# Minibinder swaps against an Auanema lipocalin-family protein

The target was a lipocalin/cytosolic fatty-acid binding domain-containing protein from Auanema sp. JU1783.

Target sequence, possibly a single domain: MDMVPEMEQFAGRWKQVKQENFEDYLKASGVNLLLRKVASTSNPSIEFKKNDDGSWTFYFYSTVKNGKFRFQLGEETEEITPDGRKFKSTITVENGKLIHKQKAYTSGTKDSYIERWVDGEKLYTTAECDGVLSKYEDVRA

Starting minibinder, 84 residues: VLSAEEKAKRFKEKAKEIIKEAKDLPNSDKIKVVKELIDDAVAEDPDLDVLVLIDGVQQMADNFGFSDDDIEEIADVLLEALAQ

In silico complex, binder last:
């Protein structure tokens, strides 16, 4: 048995190097055309940082907006994405994957489901909304 | 010093004025006016919330009836301005 590190394998900053189908994913999630075009050509970075109290902070850095939210694994928290979508979100680690469920509660926004995993030097992400799947690859920054 | 809310309000009012004053212009002139607004907003109000800027520009595009190709052209201007 190789016990995959819980959350710690995701720690640190990651820079996106590949993006697939993000614009269609944003459309499905309710993001307008102009914002989709601007967001889909940015090269974002993300960071997971463990806080002293055992909680985590997720940071995102993009041309559109920088932001952050604090979370405890398994507990629902408030999230605002760089493109302004609002969610009640839960993050867990299951079978070596980070599972990030985004539950919409505002008009025009739909639920999203995100999975992330580390394999070799890369962080892989899939994000799905309303049957539309996007995929990303990041390297450590 | 203006707050983020005051900057957002000022931008929204300027966008409404442009919609009214440019409504009868040819499409190419409407696009020029929108491009100038983007450049001016980024240059003069660098702390303006980018989501507010984009939303205002999208509303102008809707009011002017811009095609998807027109919006792609405007998106290129936004990306270039924001990359500074």

The site centred on a hydrophobic helical patch formed by target Leu33, Leu34, Leu35 and Val38, bordered by Asn32, Lys37 and Thr41. Nearby target loops added Thr63, Val64, Lys65, Pro82 and Asp83. The binder met this surface with helices 3 and 4 and one loop residue.

All structures and binding outcomes here were computed, and none was measured experimentally. Each variant was compared with the baseline, meaning the best design up to that point. Below, target residues are labelled as such, and all others belong to the binder.

## 1. p.Leu51Arg/p.Ile71Ala/p.Leu78Phe

These swaps in the binder were predicted to weaken binding greatly, and the starting design stayed the baseline. Leu51 had rested against target Leu35, Val64, Lys65 and Asp83, while Ile71 and Leu78 covered the helical patch. The variant could not be placed reliably on the target, so there were no new contacts to explain the loss.

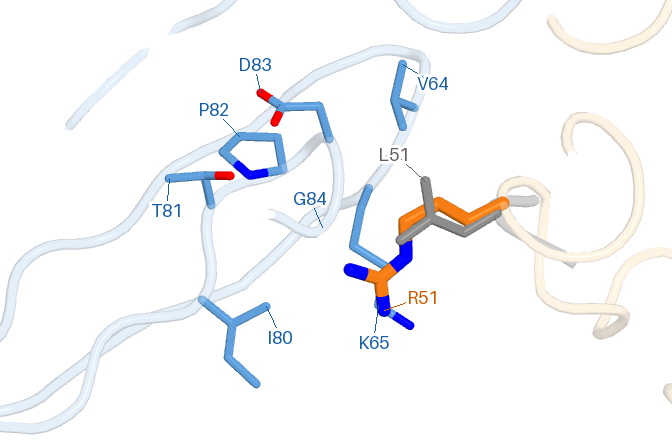
The p.Leu51Arg swap near target Val64, Lys65 and Asp83, with the old side chain gray, the new one orange and target residues blue. Dashes in these pictures mark polar contacts in a single prediction; the discussion ignores those that don't recur across predictions.

## 2. p.Asp68Glu/p.Leu78Ile

For the binder carrying this pair, predicted association was favored over the baseline, and both swaps were kept. On helix 4, Glu68 still lay against target Leu33, and Ile78 against target Leu34 and Val38. A longer acid or a differently branched hydrophobe may have fitted better, but the unchanged partners left the cause open.

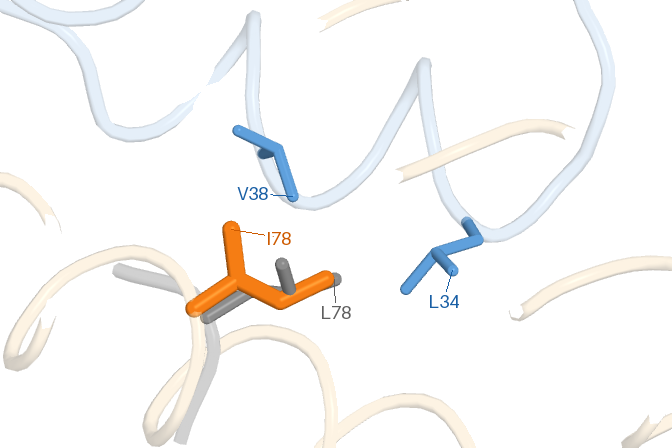
The p.Leu78Ile swap beside target Leu34 and Val38.

## 3. p.Val50Lys/p.Leu51Ala/p.Glu72Asn

This change seemed to hurt modelled binding badly and was dropped. Lys50 only grazed target Val64, and Ala51 lost leucine's hold on target Leu35, Lys65 and Asp83. Asn72 made a hydrogen bond to target Lys37 in place of a salt bridge, while Glu68 left target Leu33. Both hydrophobic packing and charge pairing probably suffered.

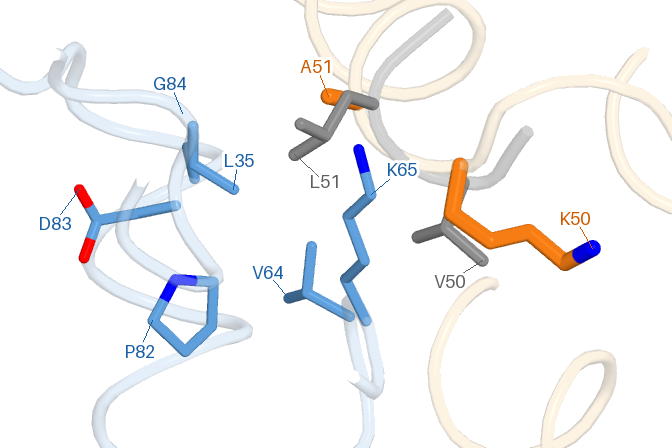
The p.Val50Lys/p.Leu51Ala swaps with target Leu35, Val64, Lys65 and Asp83.

## 4. p.Lys14Ala/p.Val57Gly

This variant's predicted binding roughly paralleled the baseline, which stayed in place. Position 14, on helix 1, had no lasting target contact either way. Gly57 gave up most of valine's contact with target Leu34, but Val50 reached target Lys65 and Gln58 gained a hydrogen bond to the backbone of target Leu33. Those gains may have offset the loss.

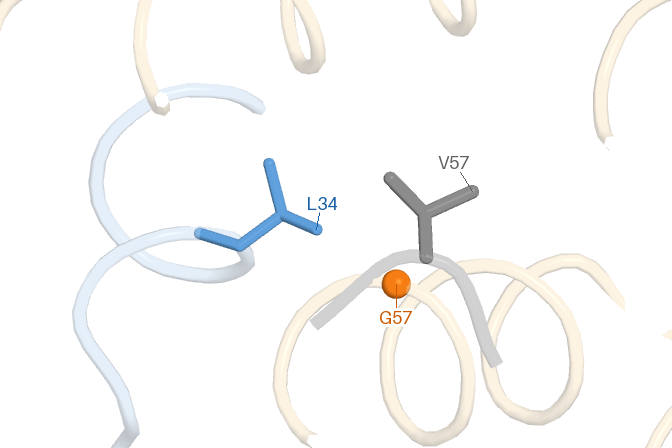
The p.Val57Gly swap next to target Leu34.

## 5. p.Leu51His/p.Glu72Lys

The predicted call for this pair was sharply reduced binding, and neither swap was kept. His51 retained target Leu35 and Asp83 and hydrogen-bonded to the backbone of target Pro82, but lost target Lys65. Lys72 still touched target Lys37 without the salt bridge, and Gln58 slipped off target Asn32. A polar ring replacing leucine and a positive charge beside lysine were both plausible costs.

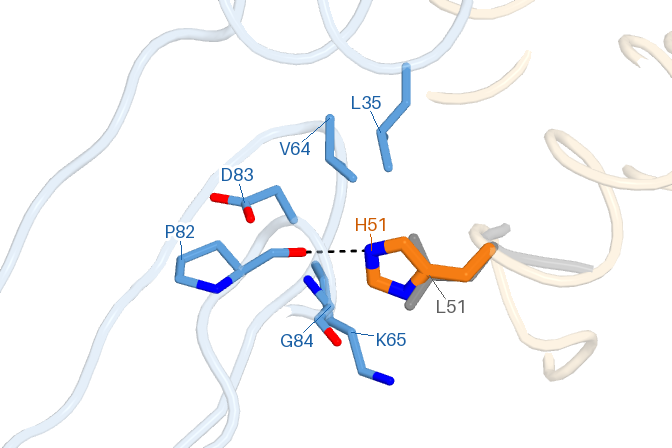
The p.Leu51His swap among target Leu35, Lys65, Pro82 and Asp83.

## 6. p.Val50Met/p.Ile71Val/p.Ala81Val

These swaps strengthened computed binding, and all three entered the baseline. Met50 had less contact with target Val64 than valine had, the smaller Val71 still covered target Leu33 and Leu34, and position 81 stayed off the interface. Gln58 gained a hydrogen bond to the backbone of target Leu33, but that had also appeared in variant 4 without a net benefit. The contacts did not clearly explain the gain.

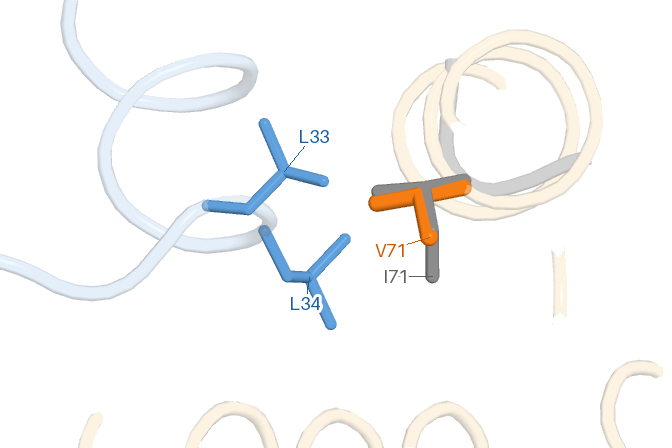
The p.Ile71Val swap beside target Leu33 and Leu34.

## 7. p.Ile54Phe/p.Leu79Ile

With this pair, predicted association was strongly disfavored relative to the baseline, which was retained. Phe54 kept target Leu34 and Leu35 but exchanged target Val38 for Val64. Ile79 held target Val38 and lost target Thr41. The Glu72 salt bridge also disappeared, as did contacts from Ile78 to target Val38 and from Leu82 to target Thr63. Such scattered losses suggested that the bulky ring may have shifted the binder.

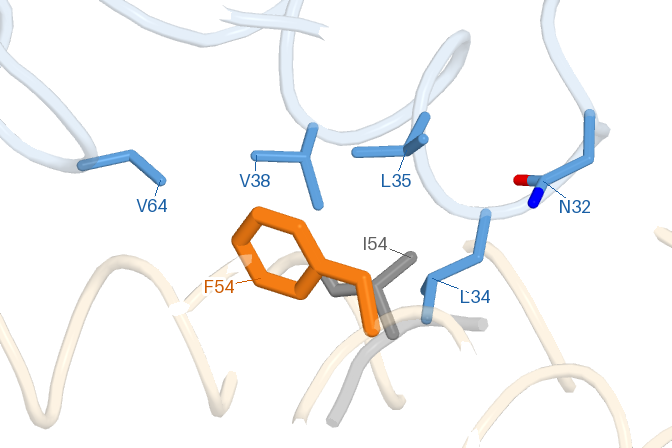
The p.Ile54Phe swap with target Leu34, Leu35, Val38 and Val64.

## 8. p.Glu68Trp/p.Glu72Tyr

This change seemed to hurt predicted binding and was set aside. Trp68 lay on target Leu33 as glutamate had, while Tyr72 leaned against target Lys37 in place of the salt bridge. The added aromatic surface apparently did not repay the loss of the acids.

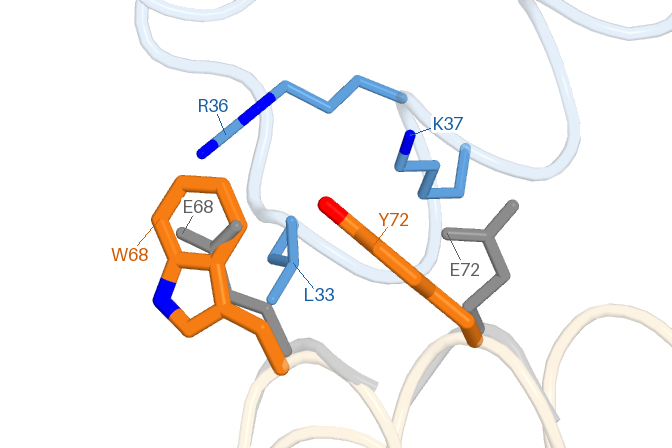
The p.Glu68Trp/p.Glu72Tyr swaps near target Leu33, Arg36 and Lys37.

## 9. p.Leu51Ala/p.Ile78Val

This variant's modelled binding fell far short of the baseline, so it was discarded. Where Leu51 had nestled against target Leu35, Lys65 and Asp83, alanine merely brushed target Val64 and Lys65. Val78 kept target Val38 but lost target Leu34. Shortening both side chains probably left the interface underfilled.

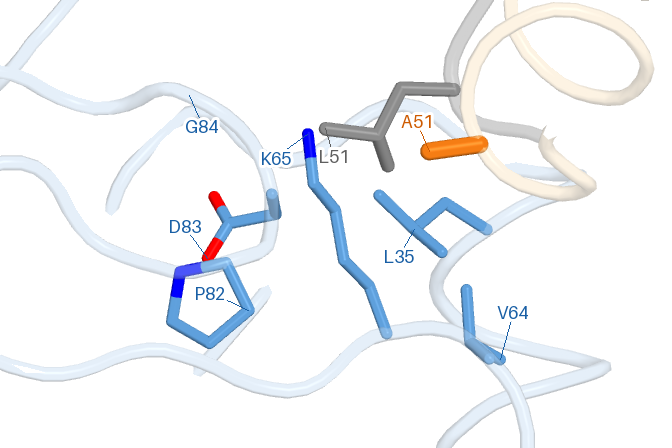
The p.Leu51Ala swap among target Leu35, Val64, Lys65 and Asp83.

## 10. p.Leu51Arg/p.Ala75Ser

The prediction for this pair was much weaker binding, and the baseline stood. Arg51 touched target Leu35 and Asp83, hydrogen-bonding to the latter's backbone, but lost target Lys65. Ser75, like alanine, only skimmed the target helix, and Leu82 left target Thr63. As with histidine, a new hydrogen bond at position 51 seemed a poor substitute for an aliphatic fit.

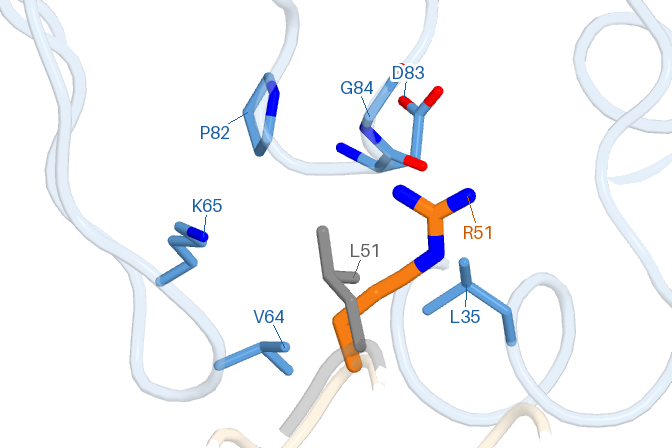
The p.Leu51Arg swap with target Leu35, Lys65 and Asp83.

## 11. p.Asp49Ser/p.Glu68Lys

These swaps greatly weakened predicted binding and were not kept. Ser49 lost the loop's salt bridge to target Lys65, and Lys68 retained little of glutamate's contact with target Leu33. Removing two acids and adding a base probably suited this lysine-flanked site poorly.

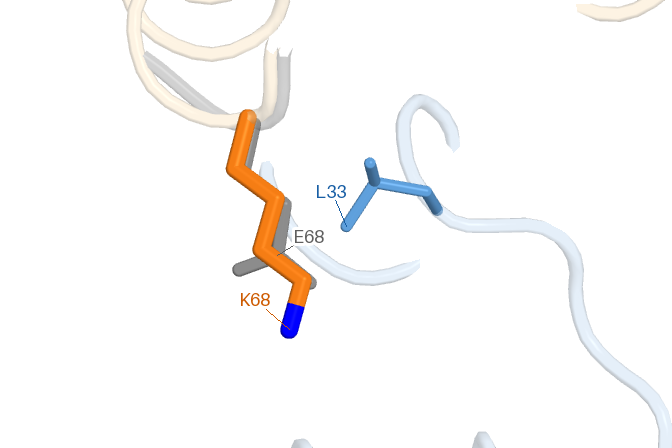
The p.Glu68Lys swap beside target Leu33.

## 12. p.Leu79Trp/p.Leu82Tyr

For the binder carrying these aromatics, computed association was heavily disfavored, leaving the baseline unchanged. Trp79 abandoned target Val38 and Thr41 for target Ser42, Thr63 and Val64. Tyr82 scarcely reached target Thr63, leucine's former partner, although Met50 gained contact with target Val64. The rings may have been too large to sit where the leucines had.

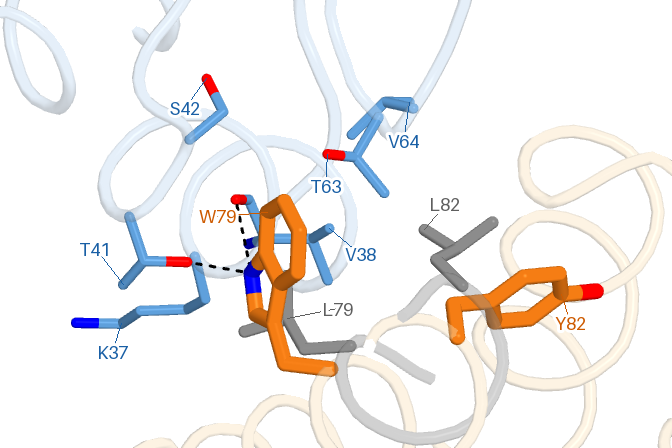
The p.Leu79Trp/p.Leu82Tyr swaps near target Val38, Thr41, Ser42, Thr63 and Val64.

## 13. p.Asp49Ser/p.Glu68Asp

This change appeared to hurt modelled binding and was dropped. Ser49 again lost the salt bridge to target Lys65, while Asp68 stayed on target Leu33 and Leu51 picked up target Pro82. The setback was smaller than in variant 11, which differed only at position 68, so the predictions preferred aspartate to lysine there.

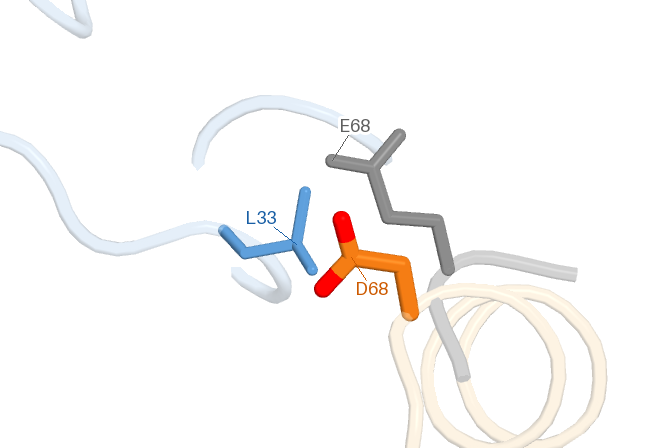
The p.Glu68Asp swap next to target Leu33.

## 14. p.Leu51Ile/p.Leu79Lys

This variant's predicted binding outperformed the baseline, and both swaps were carried forward. Ile51 preserved the contacts with target Leu35, Lys65 and Asp83. Lys79 still lay along target Val38 and Thr41 and added a hydrogen bond to the backbone of target Lys37. Lysine can do both because its amine ends a long hydrocarbon stem.

Elsewhere, Asp55 hydrogen-bonded to target Asn32, Asp49 settled against target Lys65, and Leu82 reached target Val64. The gain may have reflected better overall seating and could not be assigned to either swap alone.

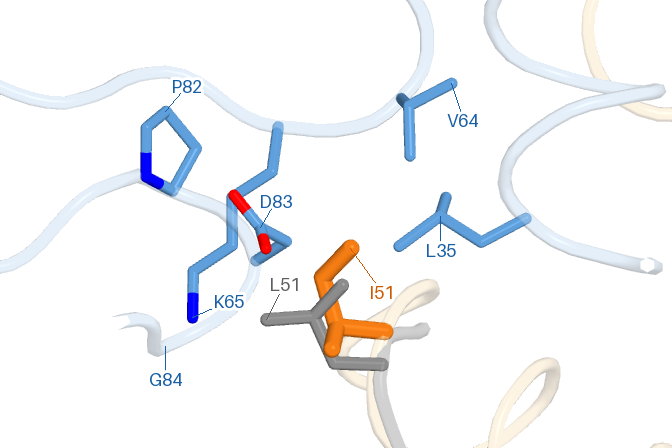
The p.Leu51Ile swap among target Leu35, Lys65 and Asp83.

## 15. p.Ile78Val/p.Leu82Asn

The predicted call here was reduced binding, so neither swap was kept. Val78 still met target Leu34 and Val38, but Asn82 largely withdrew from target Thr63 and Val64, and Ile74 lost target Leu34. Thinner hydrophobic coverage along helix 4 was a likely cause.

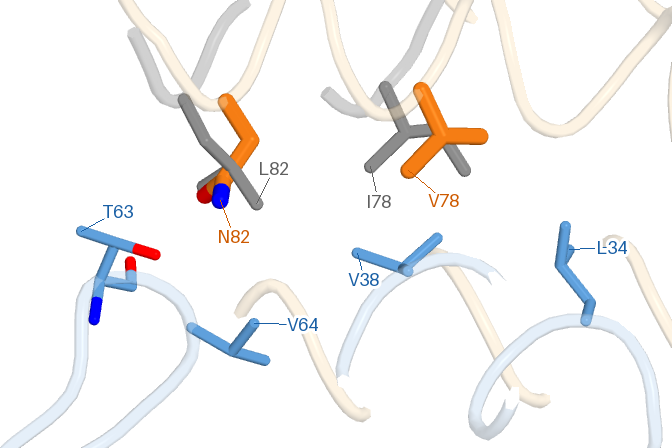
The p.Ile78Val/p.Leu82Asn swaps with target Leu34, Val38, Thr63 and Val64.

## 16. p.Ala15Val/p.Lys79Pro

These swaps severely weakened computed binding and were discarded. Position 15 remained off the interface. Pro79 lost lysine's hydrogen bond and its contact with target Val38, and only grazed target Thr41. Asp49 also packed less against target Lys65, and Ile74 left target Leu34. Proline lacks a backbone amide hydrogen and may have distorted helix 4.

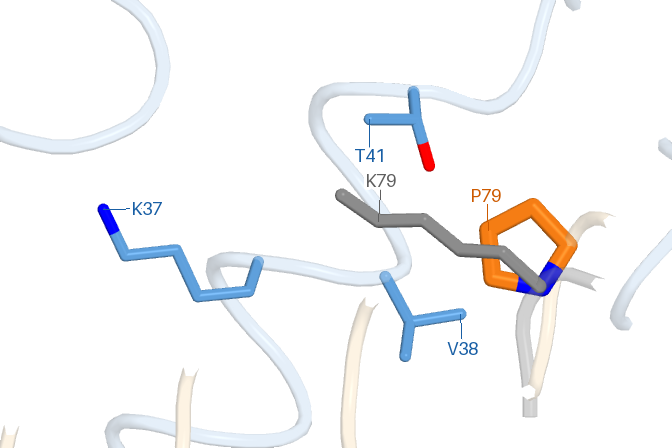
The p.Lys79Pro swap near target Lys37, Val38 and Thr41.

## 17. p.Ile51Leu/p.Glu72Thr

With this pair, modelled association was disfavored relative to the baseline, which stayed. Leu51 kept isoleucine's partners and added target Val64, but Thr72 lost the salt bridge to target Lys37. Glu68 took over that pairing while coming close to the like-charged target Glu23. Asp49, Asp55 and Ile74 also lost contacts, so the replacement bridge apparently offered incomplete compensation.

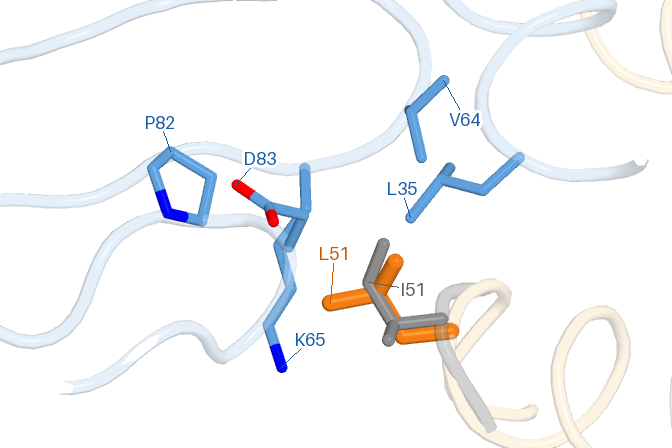
The p.Ile51Leu swap with target Leu35, Val64, Lys65 and Asp83.

## 18. p.Gln58Ile/p.Val71Tyr

This change seemed to hurt predicted binding greatly and was not adopted. Ile58 still touched target Asn32 and Leu34, but its side chain could not make glutamine's hydrogen bonds to the backbone of target Leu33 and Leu34. Tyr71 kept valine's contacts with those leucines, while Asp55 lost its bond to target Asn32 and Glu68 left target Leu33. Lost polar anchoring and crowding by tyrosine could both have contributed.

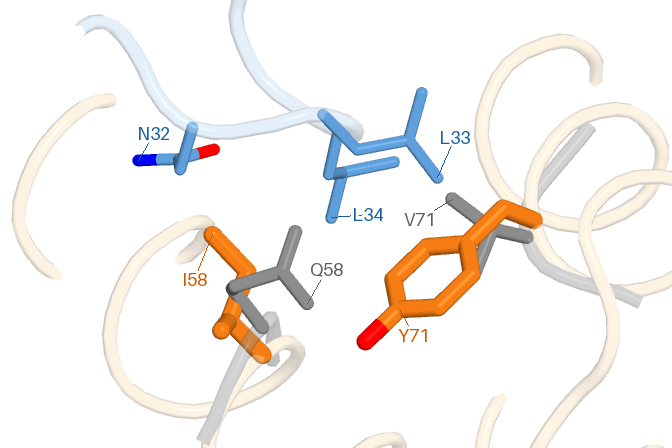
The p.Gln58Ile/p.Val71Tyr swaps beside target Asn32, Leu33 and Leu34.

## 19. p.Asp49Leu/p.Ile51Leu

This variant's computed binding underperformed the baseline by a wide margin, and it was dropped. Leu49 lost both the packing and the salt bridge with target Lys65, while Leu51 again added target Val64. Ile74, Lys79 and Leu82 lost target Leu34, Val38 and Val64, respectively. Since leucine had served at position 51 in earlier baselines, the missing acid was the likelier cause.

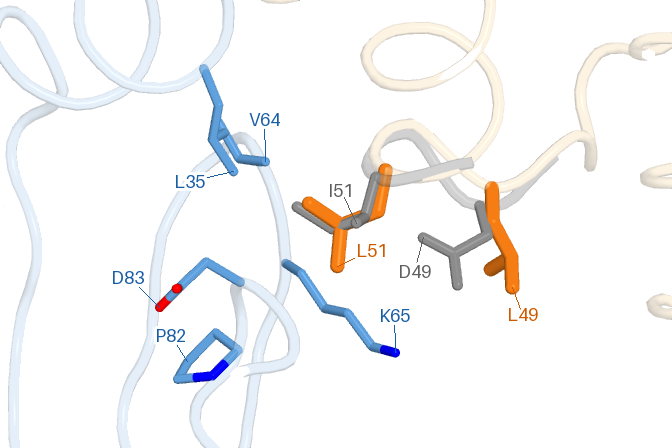
The p.Asp49Leu/p.Ile51Leu swaps near target Leu35, Val64, Lys65 and Asp83.

## The resulting design

Variant 14 was the best overall: VLSAEEKAKRFKEKAKEIIKEAKDLPNSDKIKVVKELIDDAVAEDPDLDMIVLIDGVQQMADNFGFSEDDVEEIADVIKEVLAQ

It differed from the start by p.Val50Met/p.Leu51Ile/p.Asp68Glu/p.Ile71Val/p.Leu78Ile/p.Leu79Lys/p.Ala81Val. Its predicted binding was far better than the starting design's, and its interface was modelled with confidence.

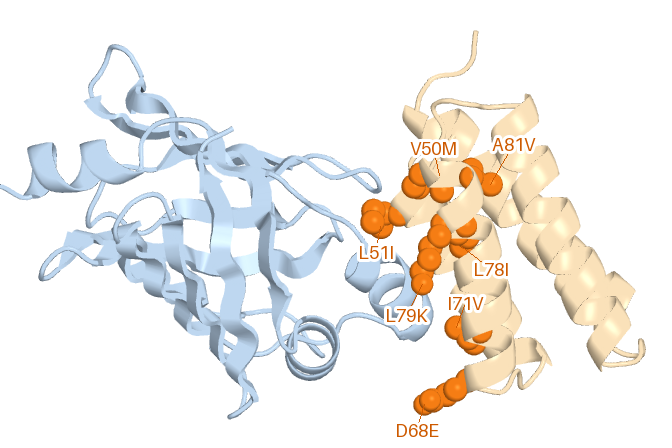
The whole final complex, with the target pale blue, the binder pale orange and side chains that differ from the start as orange spheres.

## What this target wants from a binder

Because swaps always came in groups, most preferences at single positions were inferred. The predictions favored an aliphatic core, with Ile54, Val71, Ile74 and Ile78 over the target's helical patch and Leu82 against target Thr63 and Val64. Position 51 suited isoleucine or leucine, lodged among target Leu35, Lys65 and Asp83. Every variant with alanine, histidine or arginine there fared much worse, whereas position 57 appeared more tolerant.

Around that core, the predictions favored acids at positions 49 and 72, paired with target Lys65 and Lys37, and an acid over lysine at 68. Gln58 and Lys79 anchored the target helix through its backbone, and Asp55 bonded to target Asn32. The predictions disfavored designs that removed the acids at 49 or 72, replaced Gln58 with a hydrophobe, put proline in helix 4, or introduced aromatic rings at positions 54, 68, 71, 72, 78, 79 or 82.